# Refining a minibinder against plant LSm5

A lone tryptophan sits on a strand of U6 snRNA-associated Sm-like protein LSm5 from Magnoliopsida, offering its broad ring to a binder. The same site includes a glutamate, an exposed strand edge and a short helix with nonpolar side chains.

Target sequence: MSHNPSQLLPAELIDRCIGSKIWVIMKGDKELVGTLKGFDVYVNMVLEDVTEYEITAEGRRITKLDQILLNGNNIAILVPGGSPDPE

Starting minibinder, 67 residues long: MKVEDYLIFIYSKDKNAEKLLKKIIRELKKKEFKSEYDMIEEIKKIIEESDEKNGVIILVFLKKYLQ

Folding the sequences together gives this model.
């Protein structure tokens, strides 16, 4: 594949984040932060050491998960190096 | 903080997804945000109001990490 230095591909950006923490905002009221272990062309993702945040009528619910497979169809926003901490 | 400090990309096969990206950038340029969290909350609102929610992933990268 020929090099194009004036253009960054989204998949290249995601690939640079393997091994790093990524903030994932799902469609709906769920968000996750975890270490990105891998992804495919559909942006299905494997995360490790995951913290899941869910916004409910009773407040924010936090769940810890060792490893999760995310379906790319359910992902809305990816924020490499980010966090859902309000300031 | 300013949207110009970030690169925002869209990952979608749908041509209408470019219209959503342009709207997001336009709306974010109108405001100054106190935090990354506040900027992401605004992006969520823009996406929720859009008819083009499905098949779209927004990538938000801080520019200094891409150099």
């Amino acid at each position: 594949m020929s090099h194009n230095p004036s253009q960054l591909l989204p998949a290249e950006l995601i690939d640079r984040c393997i091994g790093s923490k990524i903030w994932v905002i799902m469609k709906g009221d769920k968000e996750l932060v975890g270490t990105l272990k891998g992804f495919d062309v559909y942006v299905n993702m494997v995360l490790e050491d995951v913290t899941e945040y869910e916004i409910t009528a009773e407040g924010r619910r936090i769940t810890k998960l060792d490893q999760i497979l995310l379906n790319g169809n359910n992902i809305a926003i990816l924020v490499p190096g980010g966090s859902p901490d309000p300031e | 903080m300013k949207v110009e400090d970030y690169l925002i990309f869209i990952y979608s096969k749908d041509k209408n997804a470019e219209k959503l990206l342009k709207k997001i950038i336009r709306e974010l340029k109108k405001k100054e945000f106190k935090s990354e969290y506040d900027m992401i909350e605004e992006i969520k609102k823009i996406i929720e109001e859009s008819d083009e929610k499905n098949g779209v992933i927004i990538l938000v990268f801080l520019k200094k990490y891409l150099q």

The binder's second strand pairs with the target's backbone at A76 and L78. Its second helix covers target W23, I25 and I77, while its first strand reaches target P10 and L13. Every structure and outcome here comes from computation, and none from laboratory measurement. Each mutant is made from and compared with the parent, the best design so far.

## 1. I57->L

Binder I57, on the second strand, rests against target V43, I75 and L78. The modeled complex suggests that I57->L loosens binding, so the parent stays. The mutant cannot be placed reliably, leaving no new contacts to inspect. Isoleucine's branch near the backbone may suit both the strand and this nonpolar patch.

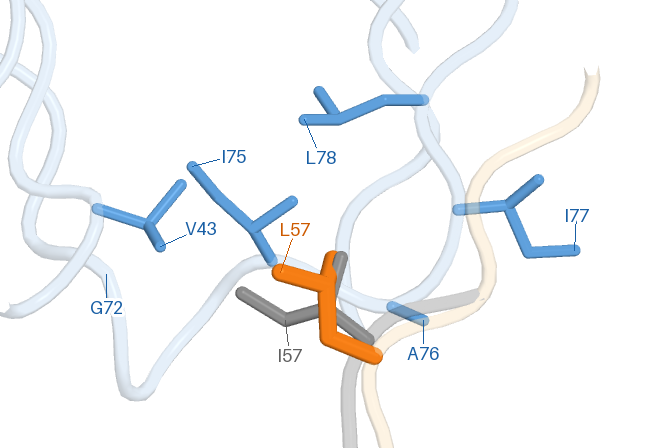
I57->L near target V43, I75 and L78, with the old side chain in gray, the new one in orange and target residues in blue. In every panel, a dashed line is a polar contact in that particular model; a bond that most other predictions lack is treated as absent in the text.

## 2. V56->W

Binder V56, in a loop, only grazes target K27, I75 and A76. V56->W makes no clear difference to predicted complex formation and is set aside. The tryptophan lies against target A76 and binder E36 reaches target V79, but binder F9 and I40 lose target L8 and I77, respectively. These gains and losses may cancel.

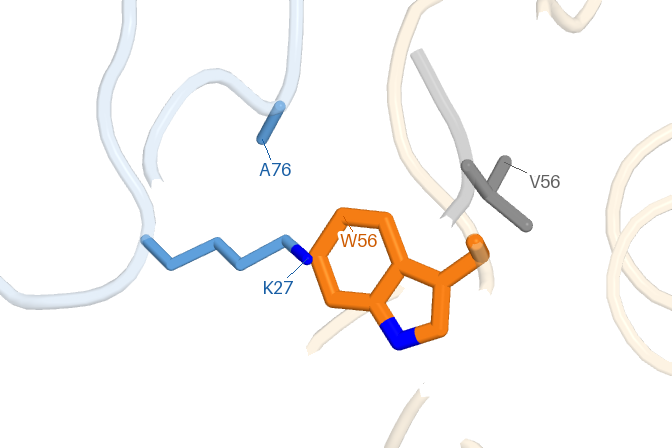
V56->W beside target K27 and A76.

## 3. L62->R

Binder L62, on the second strand, has no consistent contact with the target. Predicted binding rises with L62->R, and this mutant becomes the parent. The arginine donates a hydrogen bond to the backbone of target G81. A long polar side chain probably helps by reaching a partner that leucine cannot use.

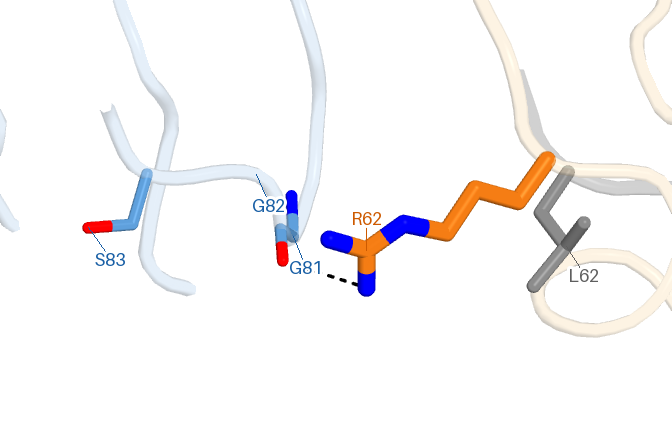
L62->R near target G81, G82 and S83.

## 4. Y37->R

Binder Y37, on the second helix, lies against target W23 and P84. The computed effect of Y37->R on binding is favorable, and the change is carried forward. Arginine keeps those contacts, adding a salt bridge to target E31 and a hydrogen bond to the backbone of P84. The new bonds need not be the cause, since the benefit could also come from removing a bulky, rigid ring.

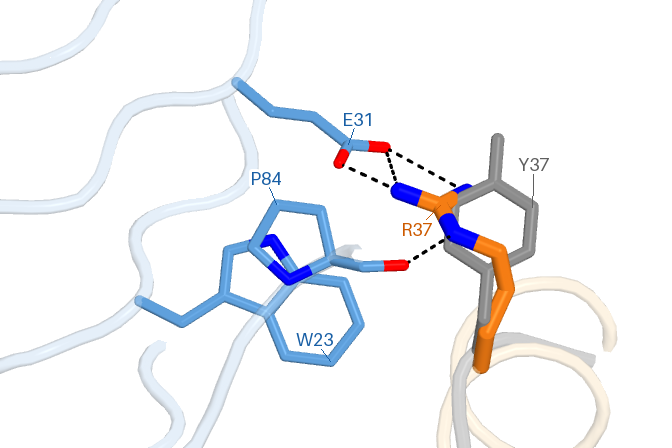
Y37->R with target W23, E31 and P84.

## 5. I40->V

Binder I40, on the same helix, touches target W23, I25, I77 and V79. The model suggests that I40->V leaves binding about the same, so the parent stands. Valine retains only W23 and I25, and binder I58 also loses target I77. The lost contacts appear to matter little here.

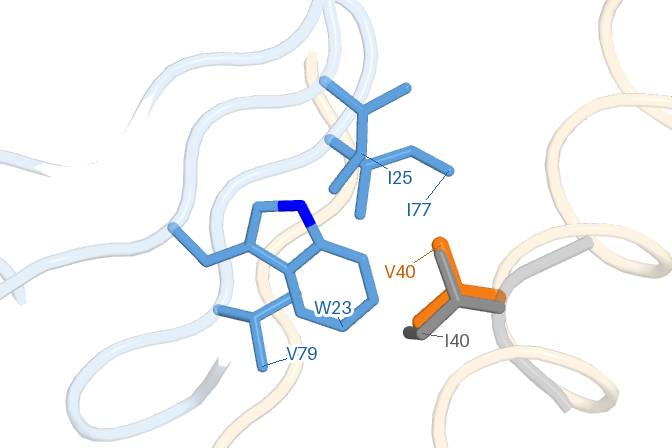
I40->V among target W23, I25, I77 and V79.

## 6. I47->L + L59->F

Binder I47, on the second helix, touches target I77, while L59, on the second strand, meets target P10, I14 and L78. The predicted consequence for complex formation is a gain, and both changes enter the parent.

L47 still touches I77, and F59 trades P10 for target V43. Binder F9 gains target P10, binder F61 gains target I14, and binder K44 swaps a hydrogen bond to target G28 for a salt bridge with E31. Repacking may explain the gain, but neither change can be credited alone.

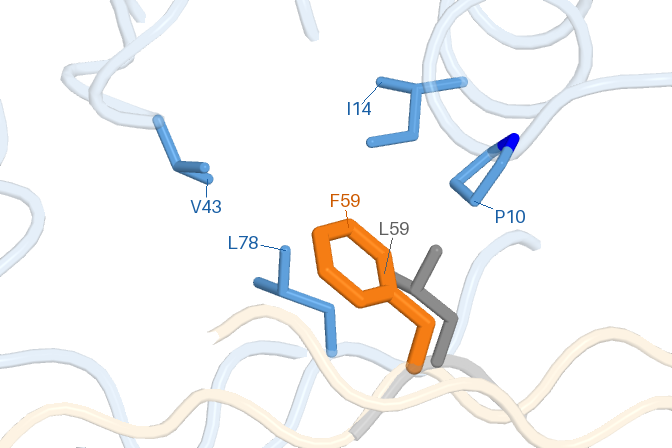
L59->F with target P10, I14, V43 and L78.

## 7. F9->A

Binder F9, on the first strand, covers target P10 and L13. Expected binding stays level with F9->A, and the parent keeps its phenylalanine. Alanine merely brushes P10, but binder F59 now contacts that proline, perhaps compensating for the missing ring.

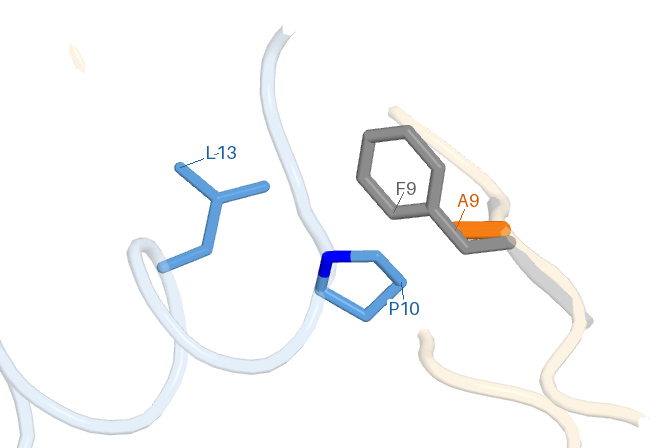
F9->A beside target P10 and L13.

## 8. I40->V + E52->L + F59->L + F61->V

Binder I40 touches target W23, I25, I77 and V79, while the binder's loop residue E52 has no lasting contact. On the second strand, F59 meets target I14, V43 and L78, and F61 meets target L13, I14 and P80. The combined effect on computed binding is favorable, making this mutant the parent.

V40 gives up V79, and L52 stays clear of the target. The restored L59 spans target P10, L13, I14, L78 and P80, while V61 keeps only P80. Binder Y11 gains target P10 and A11, binder E36 gains target W23, and binder K44 loses its salt bridge. Smaller strand side chains may let the surfaces settle together, though no single change is isolated.

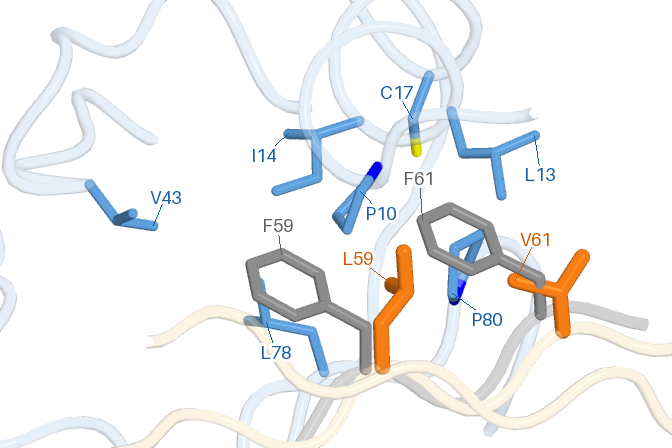
F59->L + F61->V near target P10, L13, I14, L78 and P80.

## 9. L47->I

In this parent, binder L47 leans on target A76. The modeled complex suggests that returning to isoleucine does not alter binding, so leucine stays. I47 touches target I77, while binder I58 loses its contact there. This helix position seems to accept either isomer.

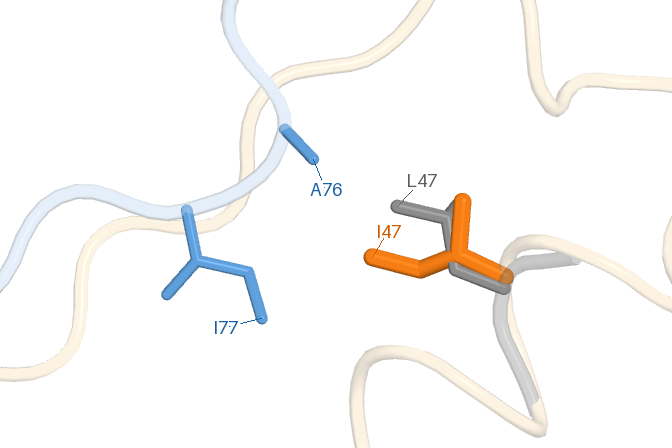
L47->I beside target A76 and I77.

## 10. F9->A

Binder F9 now contacts target L8, P10 and L13. Given F9->A, predicted binding rises, and alanine joins the parent. A9 only skims L13, which binder L7 now contacts. Binder V40 and I58 lose target I77, and binder L59 loses target P80.

The contacts do not readily explain the gain. The same change was neutral in mutant 7, so its value seems to depend on the surroundings, possibly the smaller side chains now at binder positions 59 and 61.

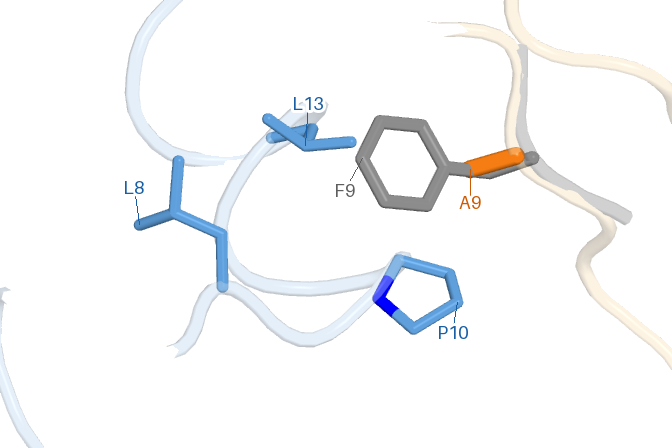
F9->A with target L8, P10 and L13.

## 11. L66->D

Binder L66, in the loop at the chain's end, rests on target L13. For complex formation, L66->D is a predicted loss, and it is discarded. Aspartate finds no stable partner on the target. A short, charged side chain probably prefers water to the nonpolar surface that leucine covered.

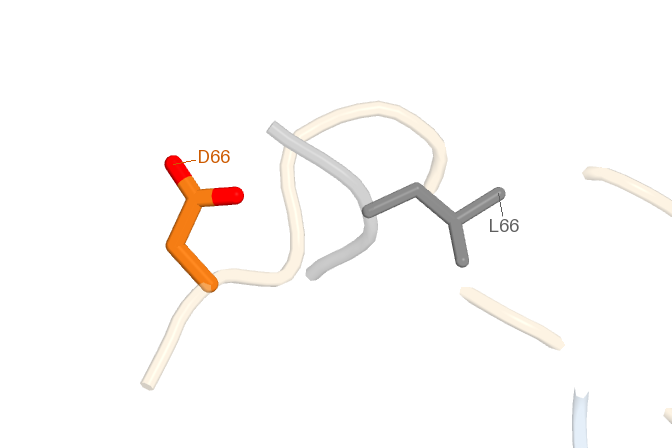
L66->D, with the old binder laid onto the new pose and no target residue close enough to draw.

## 12. N54->Q

Binder N54, in the loop before the second strand, lightly brushes target K27. The computed effect of N54->Q on binding is negligible, and the parent is retained. Glutamine makes the same faint contact, suggesting that extra length offers little at this edge.

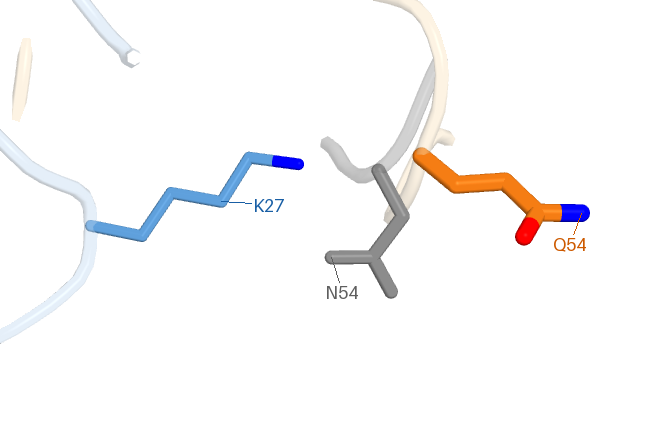
N54->Q near target K27.

## 13. R37->V

Binder R37 lies against target W23 and P84, forms a salt bridge with E31 and hydrogen-bonds to the P84 backbone. The model suggests that R37->V leaves binding much as it is, so arginine remains.

Valine keeps the nonpolar contacts but none of the polar ones. Binder V40 regains target I77, and binder K44 loses a hydrogen bond to target M26. The salt bridge thus looks dispensable, and fitting against W23 and P84 without a bulky ring may be what counts.

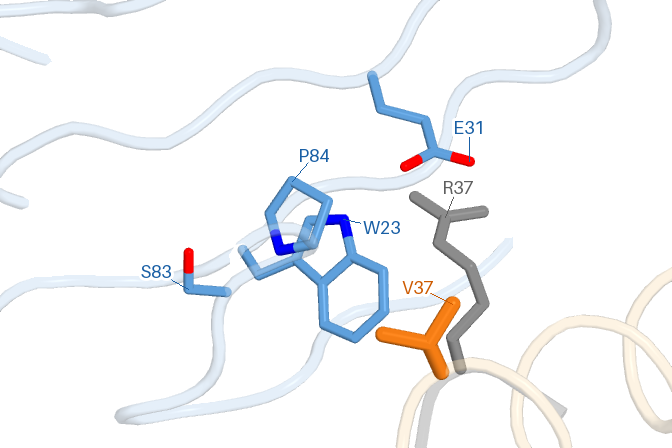
R37->V with target W23, E31 and P84.

## 14. Y11->A + E36->K + R37->K + V60->Y

Binder Y11, on the first strand, touches target P10, A11, I14 and V43 and hydrogen-bonds to the V41 backbone. On the second helix, E36 skims target W23, V79, G82 and S83, and R37 engages target W23, E31 and P84. Binder V60 pairs backbone to backbone with target L78. The predicted effect on binding is strongly unfavorable, and the mutant is dropped.

The binder shifts on the target. Its new A11 keeps only target P10, its K36 meets W23, and its K37 hardly reaches that ring. Y60 contacts target L13 and P80 but loses the strand pairing. Binder K53 and V56 gain contacts, while K44 loses its bonds to the target backbone and I57 loses target V43. Weakening several anchors at once probably explains the large loss, but the blame cannot be divided.

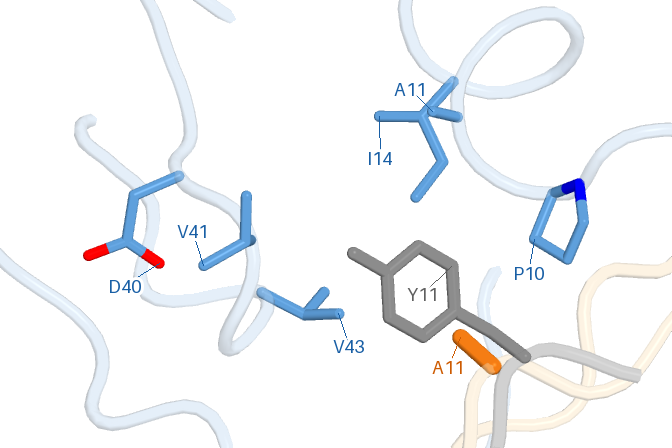
Y11->A near target P10, A11, I14, V41 and V43.

## 15. E41->I

Binder E41, on the second helix, sits near target E31, which is also negatively charged. Modeled binding stays level with E41->I, and the change is not kept. Isoleucine makes no lasting contact, and binder R37 loses its hydrogen bond to target P84. Either the repulsion is mild or that loss may offset its removal.

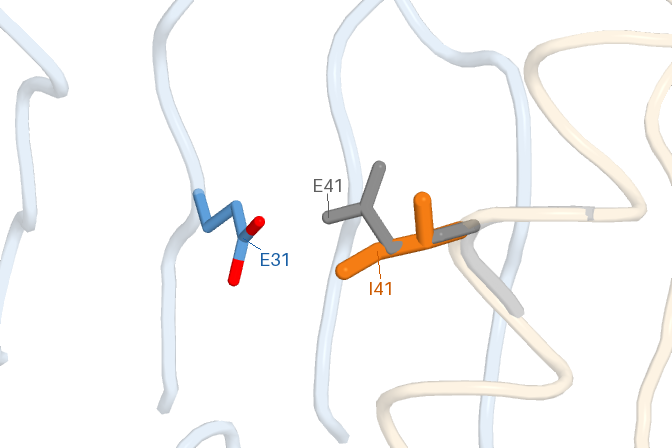
E41->I near target E31.

## 16. L66->I

Binder L66 still covers target L13 from the terminal loop. The modeled complex suggests that L66->I does not change binding, and leucine stays. Isoleucine only grazes target L8 and R16. Since it gives up L13 without the penalty seen for aspartate, nonpolar character may matter more here than that particular contact.

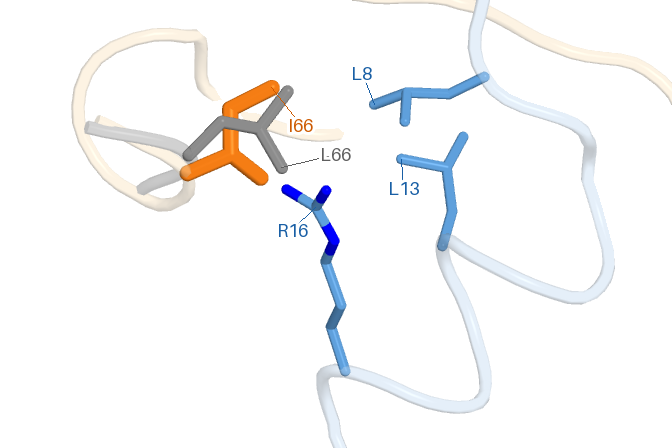
L66->I with target L8, L13 and R16.

## 17. Y11->F + I57->N

Binder Y11 lies against target P10, A11, I14 and V43 and bonds to the V41 backbone, while binder I57 touches target V43, I75 and L78. The expected consequence for complex formation is a loss, so neither change is kept.

F11 preserves the ring contacts but lacks the hydrogen bond. N57 keeps V43 and trades its other nonpolar contacts for hydrogen bonds to the backbone of target G72 and I75. Contacts gained by binder A9, K53 and L59 do not rescue the mutant. The missing hydroxyl, the cost of burying a polar amide, or both may be responsible.

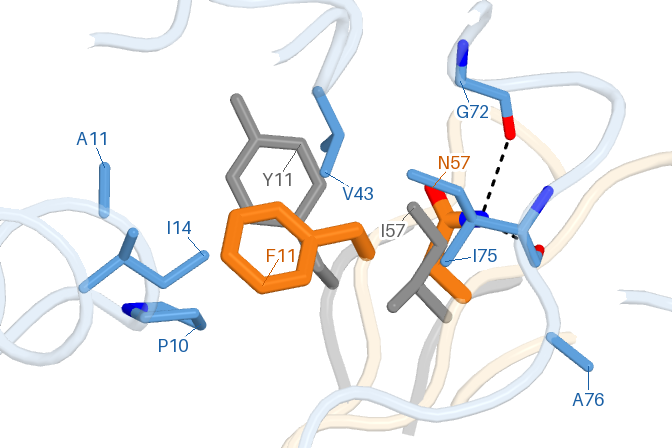
Y11->F + I57->N among target P10, I14, V43, G72 and I75.

## 18. E36->R + R37->K + N54->T + L66->E

On the binder's second helix, E36 brushes the surface around target W23 and V79, and R37 engages target W23, E31 and P84. In its loops, N54 grazes target K27 and L66 covers target L13. Predicted binding drops sharply with these changes, and the parent stands.

R36 lies against target W23, V79 and G82, K37 keeps only W23, T54 still grazes K27, and E66 has no steady partner. Binder V40 regains target I77, but binder K44, R62 and Y65 lose target M26, G81 and P80, respectively. The acid at position 66 is a plausible contributor, given mutant 11, though it is not isolated here.

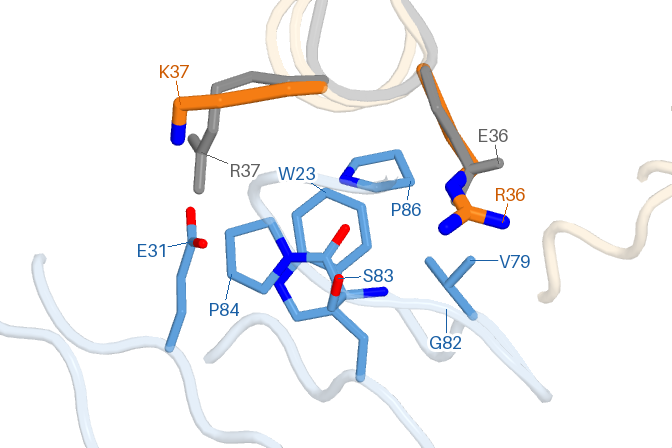
E36->R + R37->K near target W23, E31, V79, G82 and P84.

## What LSm5 wants from a binder

The best design is mutant 10, which has a confidently modeled interface and far better predicted binding than the start. It carries F9->A + Y37->R + I40->V + I47->L + E52->L + F61->V + L62->R.

Final sequence: MKVEDYLIAIYSKDKNAEKLLKKIIRELKKKEFKSERDMVEEIKKILEESDLKNGVIILVVRKKYLQ

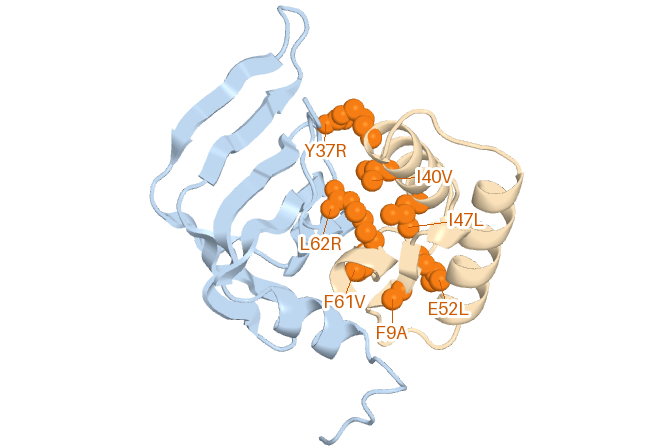
The whole final complex, with the target in pale blue, the binder in pale orange and side chains that differ from the start as orange spheres.

The predictions favor a binder strand whose positions 58 and 60 pair with the backbone of target A76 and L78. Alongside that pairing, isoleucine at 57, leucine at 59 and valine at 61 cover nonpolar surface, and arginine at 62 reaches target G81. On the binder's first strand, they favor keeping Y11 against target P10, I14 and V43, with alanine at 9 once its neighbors suit it.

On the binder's helix, the models prefer arginine to tyrosine at 37, against target W23 and P84, with valine doing about as well as arginine. Medium aliphatic side chains at 40, 43 and 47 cover target W23, I25 and I77, and binder position 66 accepts leucine or isoleucine.

The predictions argue against leucine at binder position 57 and an acid at 66. Asparagine at 57, lysine at 37, positive charge at 36, tyrosine at 60 and replacing Y11 also deserve caution, though each appears only in combination with other changes.